The target is the energy transducer TonB from Massilia.

Target sequence: MFATTRFAAVLSATLLCLSATQAMAEDRPARLEVAGCEKPEFPTRWQDDGEGGTVTVAYLVDTDGKVVQSKVLESSGAVRVDRASVRAGARCKFEPGAKDGQAALAWAKVKYAWVVE

Starting minibinder sequence: SELRFRMVPNADGSGYDVKPEPGSPYTLPDIEADDLFDAIIKIAKAYPEEAQRGKVTVYFYDKKGNLVARLTLPVR

A model of the two together, with the target as the first chain:
């Protein structure tokens, strides 16, 4: 009575619901467009007093590619370097981030390396 | 993947000339810049795809030809 081997129907393909993930486009962060930056109204003069460092700034970018908020994530240790970096990116146009294939409010990280010899 | 240029003082002291680093395949029209960030912007406008894909470095030299400073954007 146990010879009825009708297994084939169990493998029916409801497992194919994996295709439900096919609708997702990659989310991506916003990204600096260096060519889209405006020259500052007052030039940021590089200080020759030995101040330098690496600073990471986060910019919150809207769907039009404009900065609506900024903050220093990793300070250079020099306030003038940090401020110069924040100002440099604040007037830039960014490539907007994306969520589910649509432009979205998103953060961008920009790292500046100011090296004094 | 890296655009490399230099800034050198111009002869009359009014600003800085932007030139490719020696051995660079890239060129610019004669341009002047007020600071390192201004130079990076002008380079990126001339080479937007390369600047966007990679990074831009500008080396600042004094009148004696000494390297004094540089700015790289973006850094990974």
């Amino acid at each position: 009575m146990f010879a009825t081997t009708r297994f084939a129907a169990v493998l029916s393909a409801t497992l194919l619901c994996l295709s439900a993930t096919q609708a997702m486009a990659e989310d991506r962060p916003a990204r600096l467009e260096v060519a889209g930056c405006e020259k500052p109204e007052f030039p940021t003069r590089w200080q020759d007093d030995g101040e330098g460092g690496t600073v990471t700034v986060a910019y919150l970018v809207d769907t039009d590619g404009k900065v609506v908020q900024s903050k220093v994530l990793e300070s250079s240790g020099a306030v003038r370097v940090d401020r110069a970096s924040v100002r440099a990116g604040a007037r830039c146009k960014f490539e907007p981030g994306a969520k589910d294939g649509q432009a979205a409010l998103a953060w961008a990280k920009v790292k500046y390396a100011w090296v004094v010899e | 993947s890296e655009l490399r240029f230099r800034m050198v003082p111009n002869a009359d002291g009014s600003g800085y000339d932007v030139k490719p680093e020696p051995g660079s395949p890239y060129t610019l029209p004669d341009i002047e810049a007020d600071d390192l960030f201004d130079a990076i912007i002008k380079i990126a406008k001339a080479y937007p795809e390369e600047a966007q894909r990679g990074k831009v470095t500008v080396y600042f030299y004094d009148k004696k030809g000494n390297l004094v400073a540089r700015l790289t954007l973006p850094v990974r």

All structures and outcomes described here come from computation, and none was measured by experiment.

## Round 1: Positions 35 and 55

The binder edits Asp35→Ser and Lys55→Glu are predicted to destabilize the complex greatly, so the starting sequence remains the working design. Asp35, in a loop, hydrogen-bonds to the backbone of target Thr44, while Lys55, in strand 4, has no steady partner on the target. The variant cannot be placed reliably, which leaves the cause open.

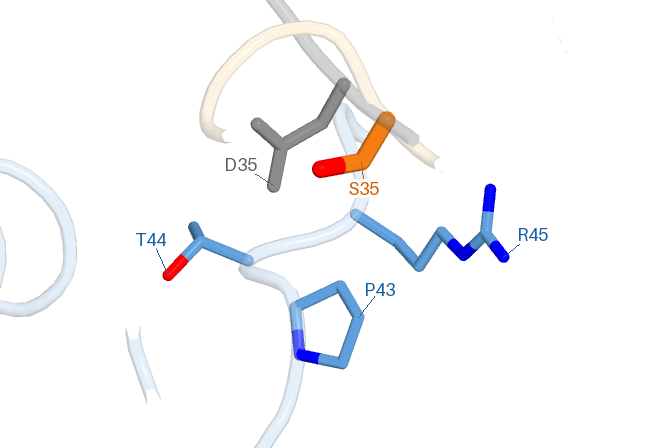
Asp35→Ser, overlaid on the earlier pose near target Pro43, Thr44 and Arg45, with the old side chain gray, the new one orange and target residues blue. The close-ups each come from a single predicted structure, whose polar contacts are dashed; the text counts only contacts that most of the models share.

## Round 2: Positions 36 and 73

Predicted binding after Leu36→Glu and Leu73→Arg is far worse than that of the working design. Leu36, in helix 1, rests against target Trp114, and Leu73, in strand 5, against target Leu32 and Tyr112. No dependable bound structure emerges, plausibly because both edits put a charge where a leucine covered nonpolar surface.

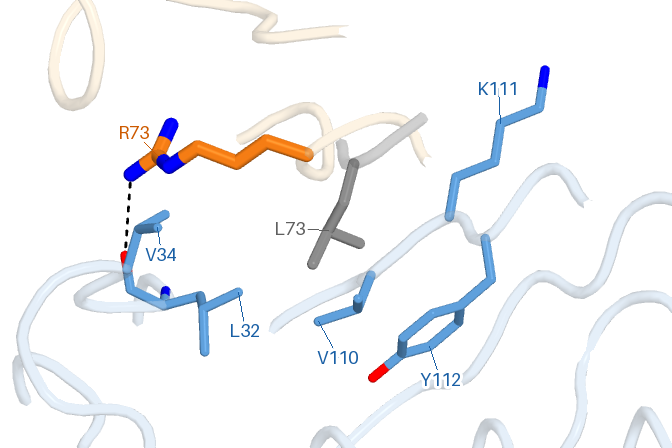
Leu73→Arg beside target Leu32, Val34, Val110 and Tyr112.

## Round 3: Positions 60 and 76

Swap in Phe60→Gln and Arg76→Gln, and the result is a much stronger predicted binder. Phe60, in strand 4, has no steady target contact, whereas the amide of Gln60 hydrogen-bonds to target Gln47. The terminal residue 76 only grazes target Lys111, before and after.

The new hydrogen bond may help, as may removing a positive charge near a lysine, but the two cannot be separated. The gain comes even though binder Asp35, Leu36 and Leu73 release target Thr44, Trp114 and Leu32, respectively. Both edits enter the working design.

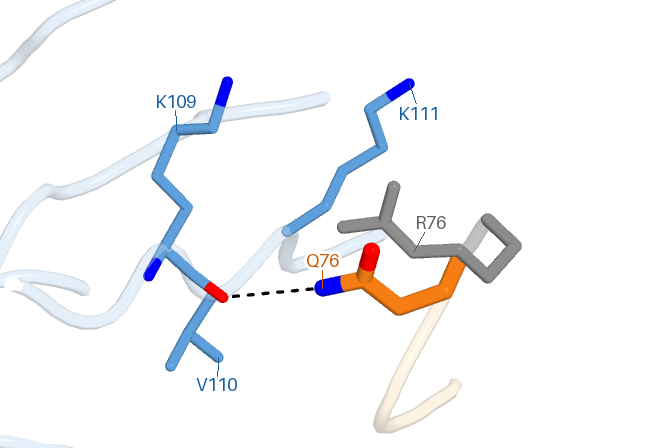
Arg76→Gln beside target Lys109, Val110 and Lys111.

## Round 4: Positions 69 and 72

Ala69→Val with Thr72→Leu is flagged in the prediction as probably far looser than the working design. Both sit in strand 5, where Ala69 nestles against target Trp46 and Gln47, and Thr72 pairs backbone to backbone with target Ala113. Larger side chains might disturb this strand, but the variant yields no trustworthy pose in which to check.

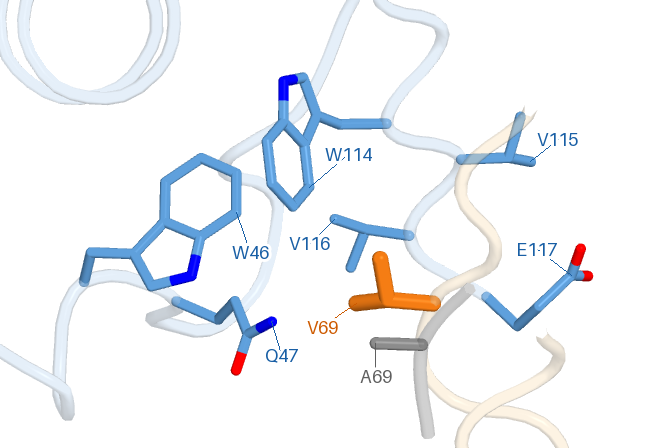
Ala69→Val near target Trp46, Gln47 and Trp114 through Glu117.

## Round 5: Positions 34 and 70

The variant with Asp34→Trp and Arg70→Tyr is computed to bind far less strongly than the working design. Loop residue Asp34 forms a salt bridge with target Lys39, which Trp34 merely brushes. In strand 5, Tyr70 preserves the backbone pairing and packing with target Val115 but lacks the arginine's salt bridge to target Glu117. Giving up complementary charges for neutral rings is the likely cost.

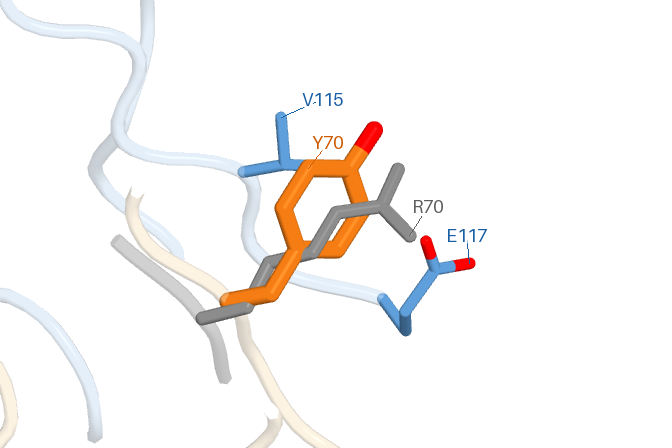
Arg70→Tyr beside target Val115 and Glu117.

## Round 6: Positions 43 and 75

In terms of predicted binding, Ile43→Val with Val75→Leu is a step backward. Position 43, in helix 1, has no steady target contact with either side chain. Val75, in strand 5, pairs with the backbone of target Lys111 and lies against that residue and Ala113. Leu75 touches target Val34 instead, and binder Ala69 loses target Trp46. Weaker strand pairing may be responsible, although an effect within the helix is also possible.

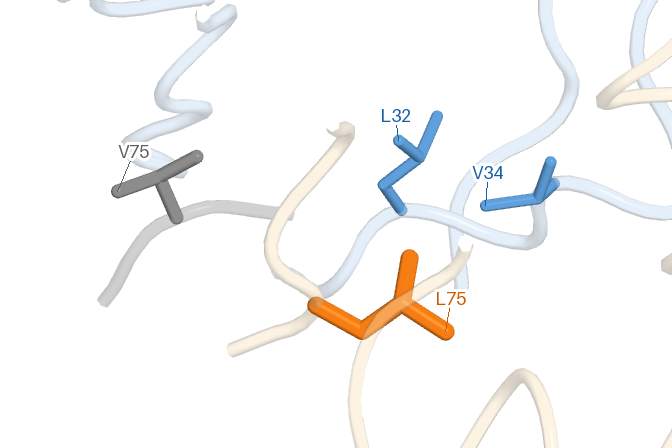
Val75→Leu near target Leu32 and Val34, with the old binder overlaid on the new pose.

## Round 7: Positions 38 and 52

Asp38→Glu and Gln52→Pro together destabilize the modelled complex. Glu38, in helix 1, stays against target Lys39 and adds a salt bridge to it. In helix 2, however, Gln52 hydrogen-bonds to target Arg31 and Leu32, and Pro52 holds neither. Binder Lys45 also loses its hydrogen bond to target Ala35, and Ala69 its contact with target Trp46. Proline restricts the backbone and may distort helix 2, outweighing the new charge pair.

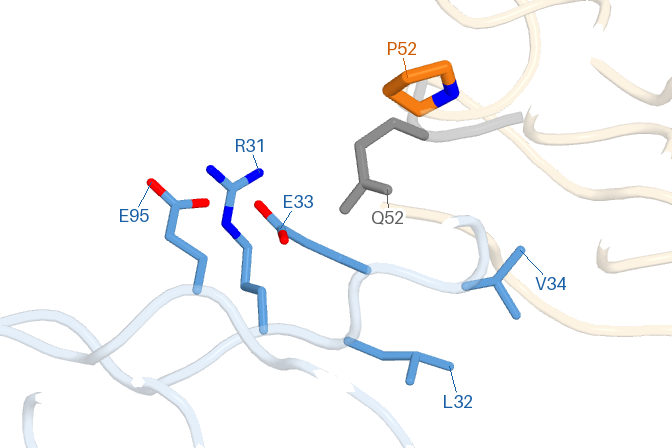
Gln52→Pro near target Arg31 through Val34 and Glu95.

## Round 8: Positions 69 and 71

After Ala69→Met and Leu71→Ile, computed binding is far worse than that of the working design. Met69 keeps target Gln47 but trades target Trp46 for Val116, and binder Gln60 loses its hydrogen bond to Gln47. Ile71, in strand 5, meets target Trp114 as the leucine does. These modest shifts do not clearly explain so large a loss.

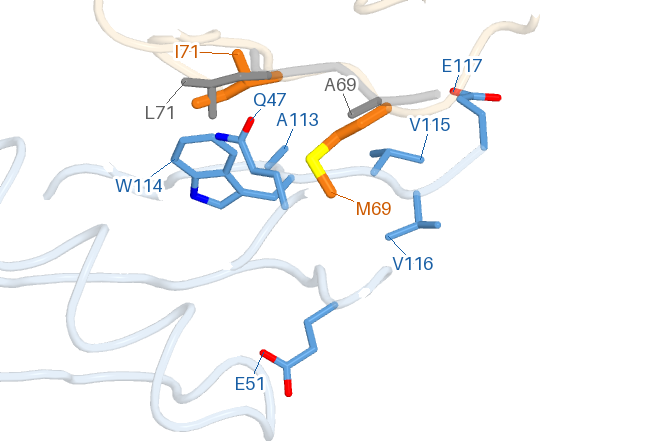
Ala69→Met and Leu71→Ile near target Gln47, Trp114 and Val116.

## Round 9: Positions 67 and 72

Introduce Leu67→Phe and Thr72→Arg, and the expected result is a much weaker binder. Phe67, in the loop before strand 5, retains the contact with target Glu117 and adds target Val115. Arg72 keeps the backbone pairing with target Ala113. Elsewhere, binder Ala69 shifts from target Trp46 to Val116, Leu73 regains target Leu32, and Arg70 loses its salt bridge to Glu117. That bridge, also lost in round 5, may matter more than the added packing.

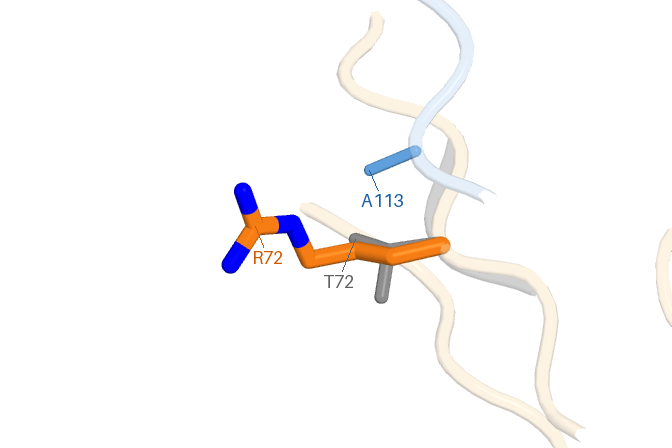
Thr72→Arg opposite target Ala113.

## Round 10: Positions 67 and 74

The prediction marks Leu67→Arg with Pro74→Glu as probably far tighter than the working design. Arg67 only skims target Glu117, against which the leucine packs. Pro74, in strand 5, scarcely reaches target Val34 and Lys111, whereas Glu74 takes over the backbone pairing with Lys111 from binder Val75.

Proline has no amide hydrogen and fits poorly in a strand, so replacing it plausibly lets this segment settle against the target. Consistent with that, binder Leu73 gains target Leu32 and Val110, and Val75 also reaches Leu32. Binder Lys45 does give up its hydrogen bond to target Ala35, and Gln52 its packing against target Arg31. Neither edit is tested alone, and both are carried forward.

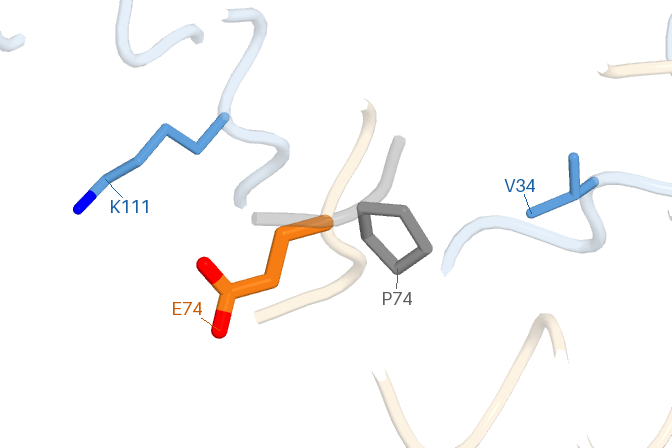
Pro74→Glu near target Val34 and Lys111.

## Round 11: Positions 37 and 71

With Phe37→Ile and Leu71→Arg, the variant is predicted to bind far less strongly than the working design. Phe37, in helix 1, fits against target Cys37, Pro40 and Ala88, while Ile37 reaches target Pro40 and Trp114. Arg71 still lies on Trp114 and adds a hydrogen bond to the backbone of target Val115, but the binder loses packing against target Trp46 and Leu32. Removing the ring and placing a charge in nonpolar surroundings could each contribute.

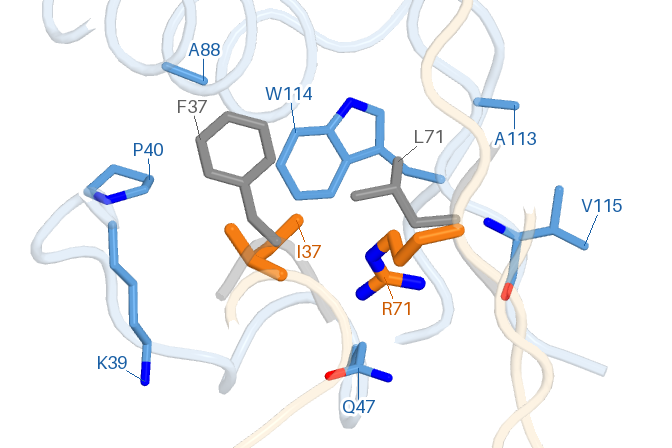
Phe37→Ile and Leu71→Arg near target Pro40, Ala88, Trp114 and Val115.

## Round 12: Positions 71 and 74

For modelled binding, Leu71→Pro with Glu74→Arg is a large step backward. In the working design, Leu71 covers target Trp114 and Glu74 pairs with the backbone of target Lys111. The variant has no reliable placement. A mid-strand proline could break the pairing, and Arg74 could repel the lysine.

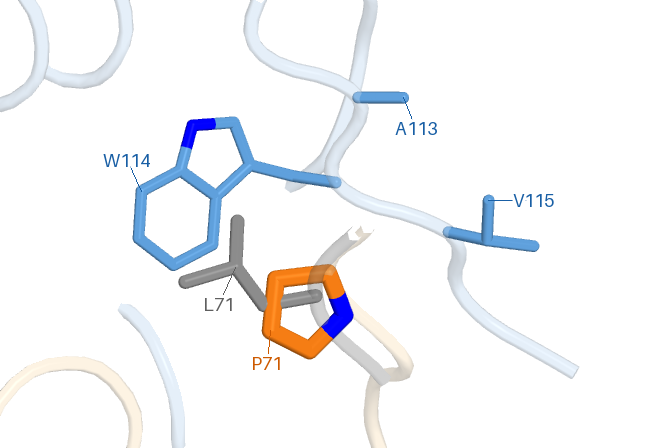
Leu71→Pro beside target Ala113, Trp114 and Val115.

## Round 13: Positions 36 and 69

Leu36→Phe and Ala69→Leu are expected to destabilize the complex. Both original residues touch target Trp46 in the working design, and neither replacement does. Phe36 moves to target Trp114, while Leu69 spreads over target Gln47, Trp114 and Val116. Binder Phe37 and Arg70 gain packing too, so more contact evidently need not mean a better fit.

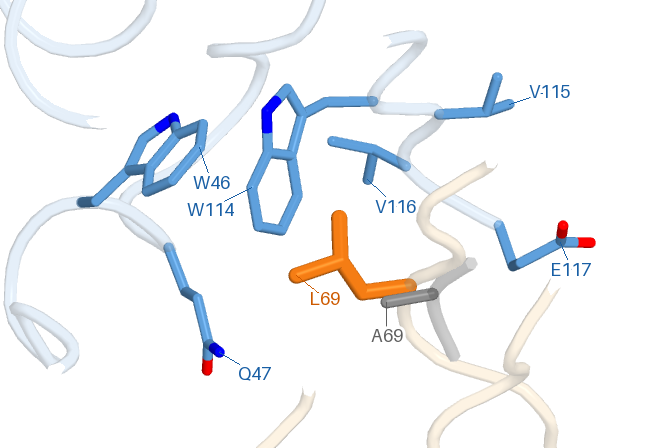
Ala69→Leu near target Trp46, Gln47, Trp114 and Val116.

## Round 14: Positions 36 and 52

Binding after Leu36→Tyr and Gln52→Met is predicted to be worse than that of the working design. Tyr36 exchanges target Trp46 for Trp114. Met52 leans on target Arg31 and Glu33 but lacks the glutamine's hydrogen bonds to target Arg31, Leu32 and Val34. Binder Gln60 and Ala69 also lose target Gln47 and Trp46, respectively. As in round 7, loosened hydrogen bonding at helix 2 is a possible cause.

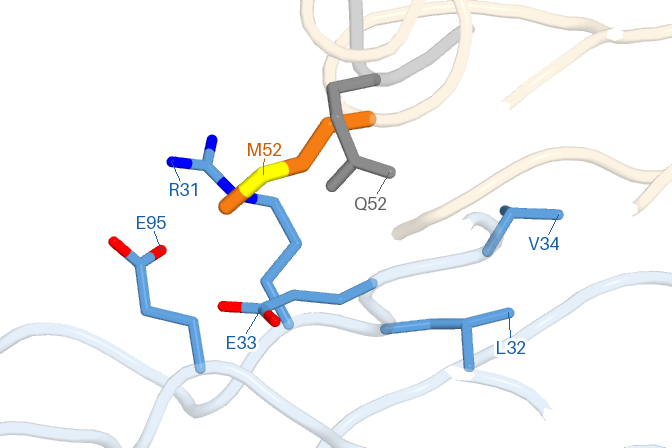
Gln52→Met near target Arg31 through Val34 and Glu95.

## Round 15: Positions 41 and 52

Swap in Ile41→Glu and Gln52→Ala, and the variant is modelled as binding much like the working design. Ile41, in helix 1, sits against target Cys37, which Glu41 only grazes. Ala52 loses the side-chain hydrogen bonds but, unlike proline and methionine, keeps the backbone bond to target Arg31, suggesting that this one matters more. Repacking may also compensate: binder Leu36 moves from target Trp46 to Phe42, and Phe37 gains target Phe42 and Trp114. Neither edit is kept.

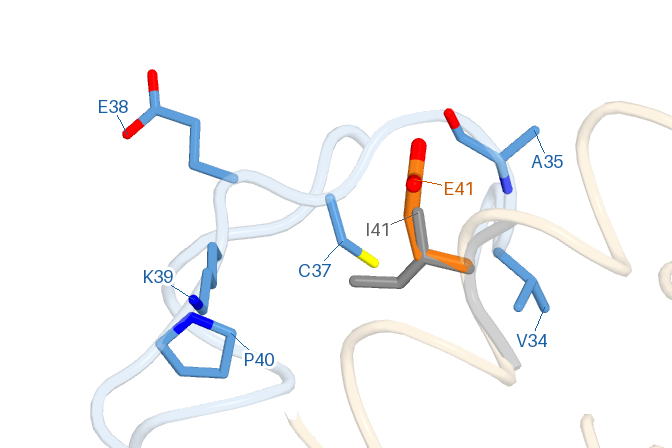
Ile41→Glu near target Val34, Ala35, Cys37 and Lys39.

## Round 16: Positions 67 and 68

Arg67→Glu with Val68→Met is probably indistinguishable from the working design in computed binding. Residue 67 hardly reaches target Glu117 with either charge, and residue 68, in strand 5, pairs with Glu117 through its backbone in both forms. Neither side chain appears to bear much load. Elsewhere, contacts with target Trp46 and Gln47 are exchanged for others with target Cys92, Tyr112 and Trp114. The working design stands.

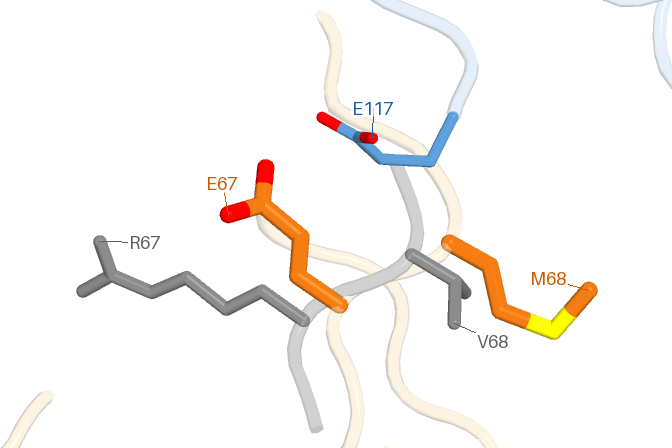
Arg67→Glu and Val68→Met beside target Glu117.

## Round 17: Positions 36 and 75

The variant carrying Leu36→Phe and Val75→Tyr is expected to bind about as strongly as the working design, and is not adopted. Phe36 again trades target Trp46 for Trp114, while Tyr75 keeps target Leu32 and trades Arg31 for Val34. Binder Glu74 gains a salt bridge to target Lys111, perhaps offsetting the hydrogen bonds Gln52 loses to target Leu32 and Val34. Tolerance of Phe36 here points toward Leu69 as the liability in round 13, without proving it.

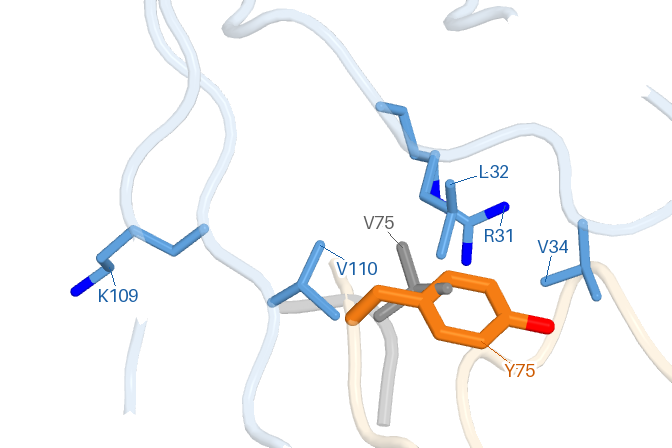
Val75→Tyr near target Arg31, Leu32 and Val34.

## Round 18: Positions 37 and 52

In terms of predicted binding, Phe37→Tyr with Gln52→His is neither a clear gain nor a clear loss. Tyr37 gives up target Cys37 but stays against target Pro40 and Ala88, hydrogen-bonding to the latter's backbone. His52 retains the hydrogen bonds to target Arg31 and Leu32 and exchanges the one to Val34 for one to target Glu95. Both replacements seem to preserve the original roles, and the working design is unchanged.

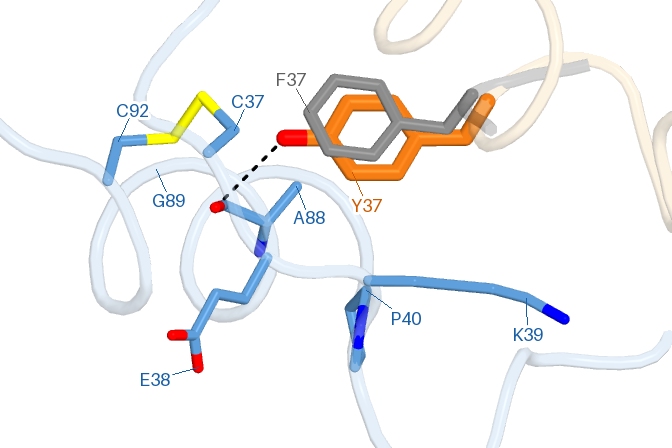
Phe37→Tyr near target Cys37, Pro40, Ala88 and Cys92.

## Round 19: Positions 69 and 70

Ala69→Arg and Arg70→His are predicted to stabilize the complex. Arg69 leaves target Trp46 but lies along target Gln47, hydrogen-bonds to its backbone and forms a salt bridge with target Asp48. His70 keeps the pairing and packing with target Val115 and replaces the salt bridge to target Glu117 with a hydrogen bond. Binder Leu71 gains target Tyr112, while Leu36 and Gln60 lose target Trp46 and Gln47, respectively.

Valine, methionine and leucine at position 69 all belong to poorer variants, yet the larger arginine is accommodated. Polar complementarity may therefore count for more here than size, although each came with a second edit. Both of this round's edits are kept.

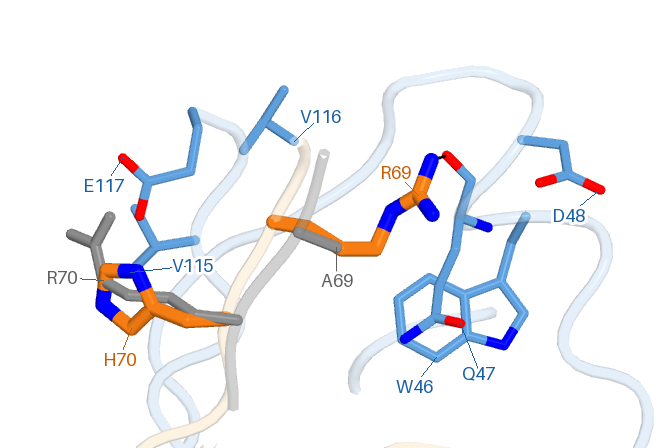
Ala69→Arg and Arg70→His near target Gln47, Asp48, Val115 and Glu117.

## The resulting design

The design from round 19 ranks best overall and is predicted to bind far better than the start. It carries Phe60→Gln, Leu67→Arg, Ala69→Arg, Arg70→His, Pro74→Glu and Arg76→Gln.

Final sequence: SELRFRMVPNADGSGYDVKPEPGSPYTLPDIEADDLFDAIIKIAKAYPEEAQRGKVTVYQYDKKGNRVRHLTLEVQ

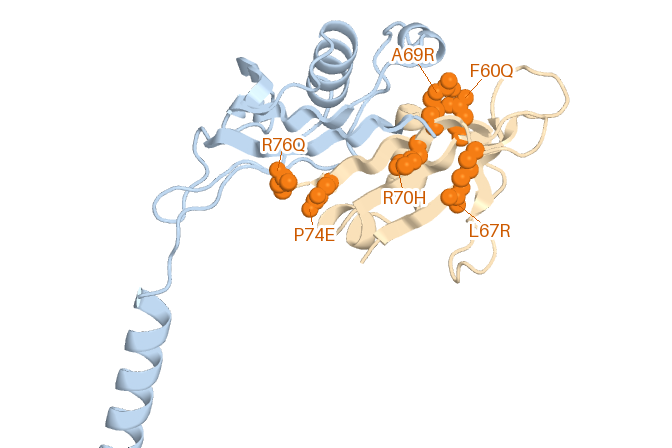
The whole final complex, with the target pale blue, the binder pale orange and side chains that differ from the start as orange spheres.

## What the target asks of a binder

The predictions favor a continuous pairing of backbones, with binder residues 68, 70, 72, 74 and 76 opposite target Glu117, Val115, Ala113, Lys111 and Lys109. Between them, the binder's Leu71 and Leu73 supply nonpolar cover for target Trp114, Tyr112, Val110 and Val34. Helix 1 extends that surface, with phenylalanine or tyrosine favored at position 37 against target Pro40 and Ala88, and leucine or phenylalanine accepted at 36.

Around this core, the favored designs offer polar partners: aspartate at 34 for target Lys39, arginine at 69 for target Gln47 and Asp48, and arginine or histidine at 70 for target Glu117. Binder position 52 accepts glutamine, histidine or alanine, all of which keep its backbone bond to target Arg31. Positions 41 and 68 show some latitude as well.

Because the edits came in pairs, individual liabilities remain inferences. With that caution, the predictions argue against proline at binder positions 52, 71 or 74, charges at 36, 71 or 73, larger nonpolar residues at 69, bulky replacements for Thr72, and extra packing gained at the expense of polar contacts with target Lys39 or Glu117.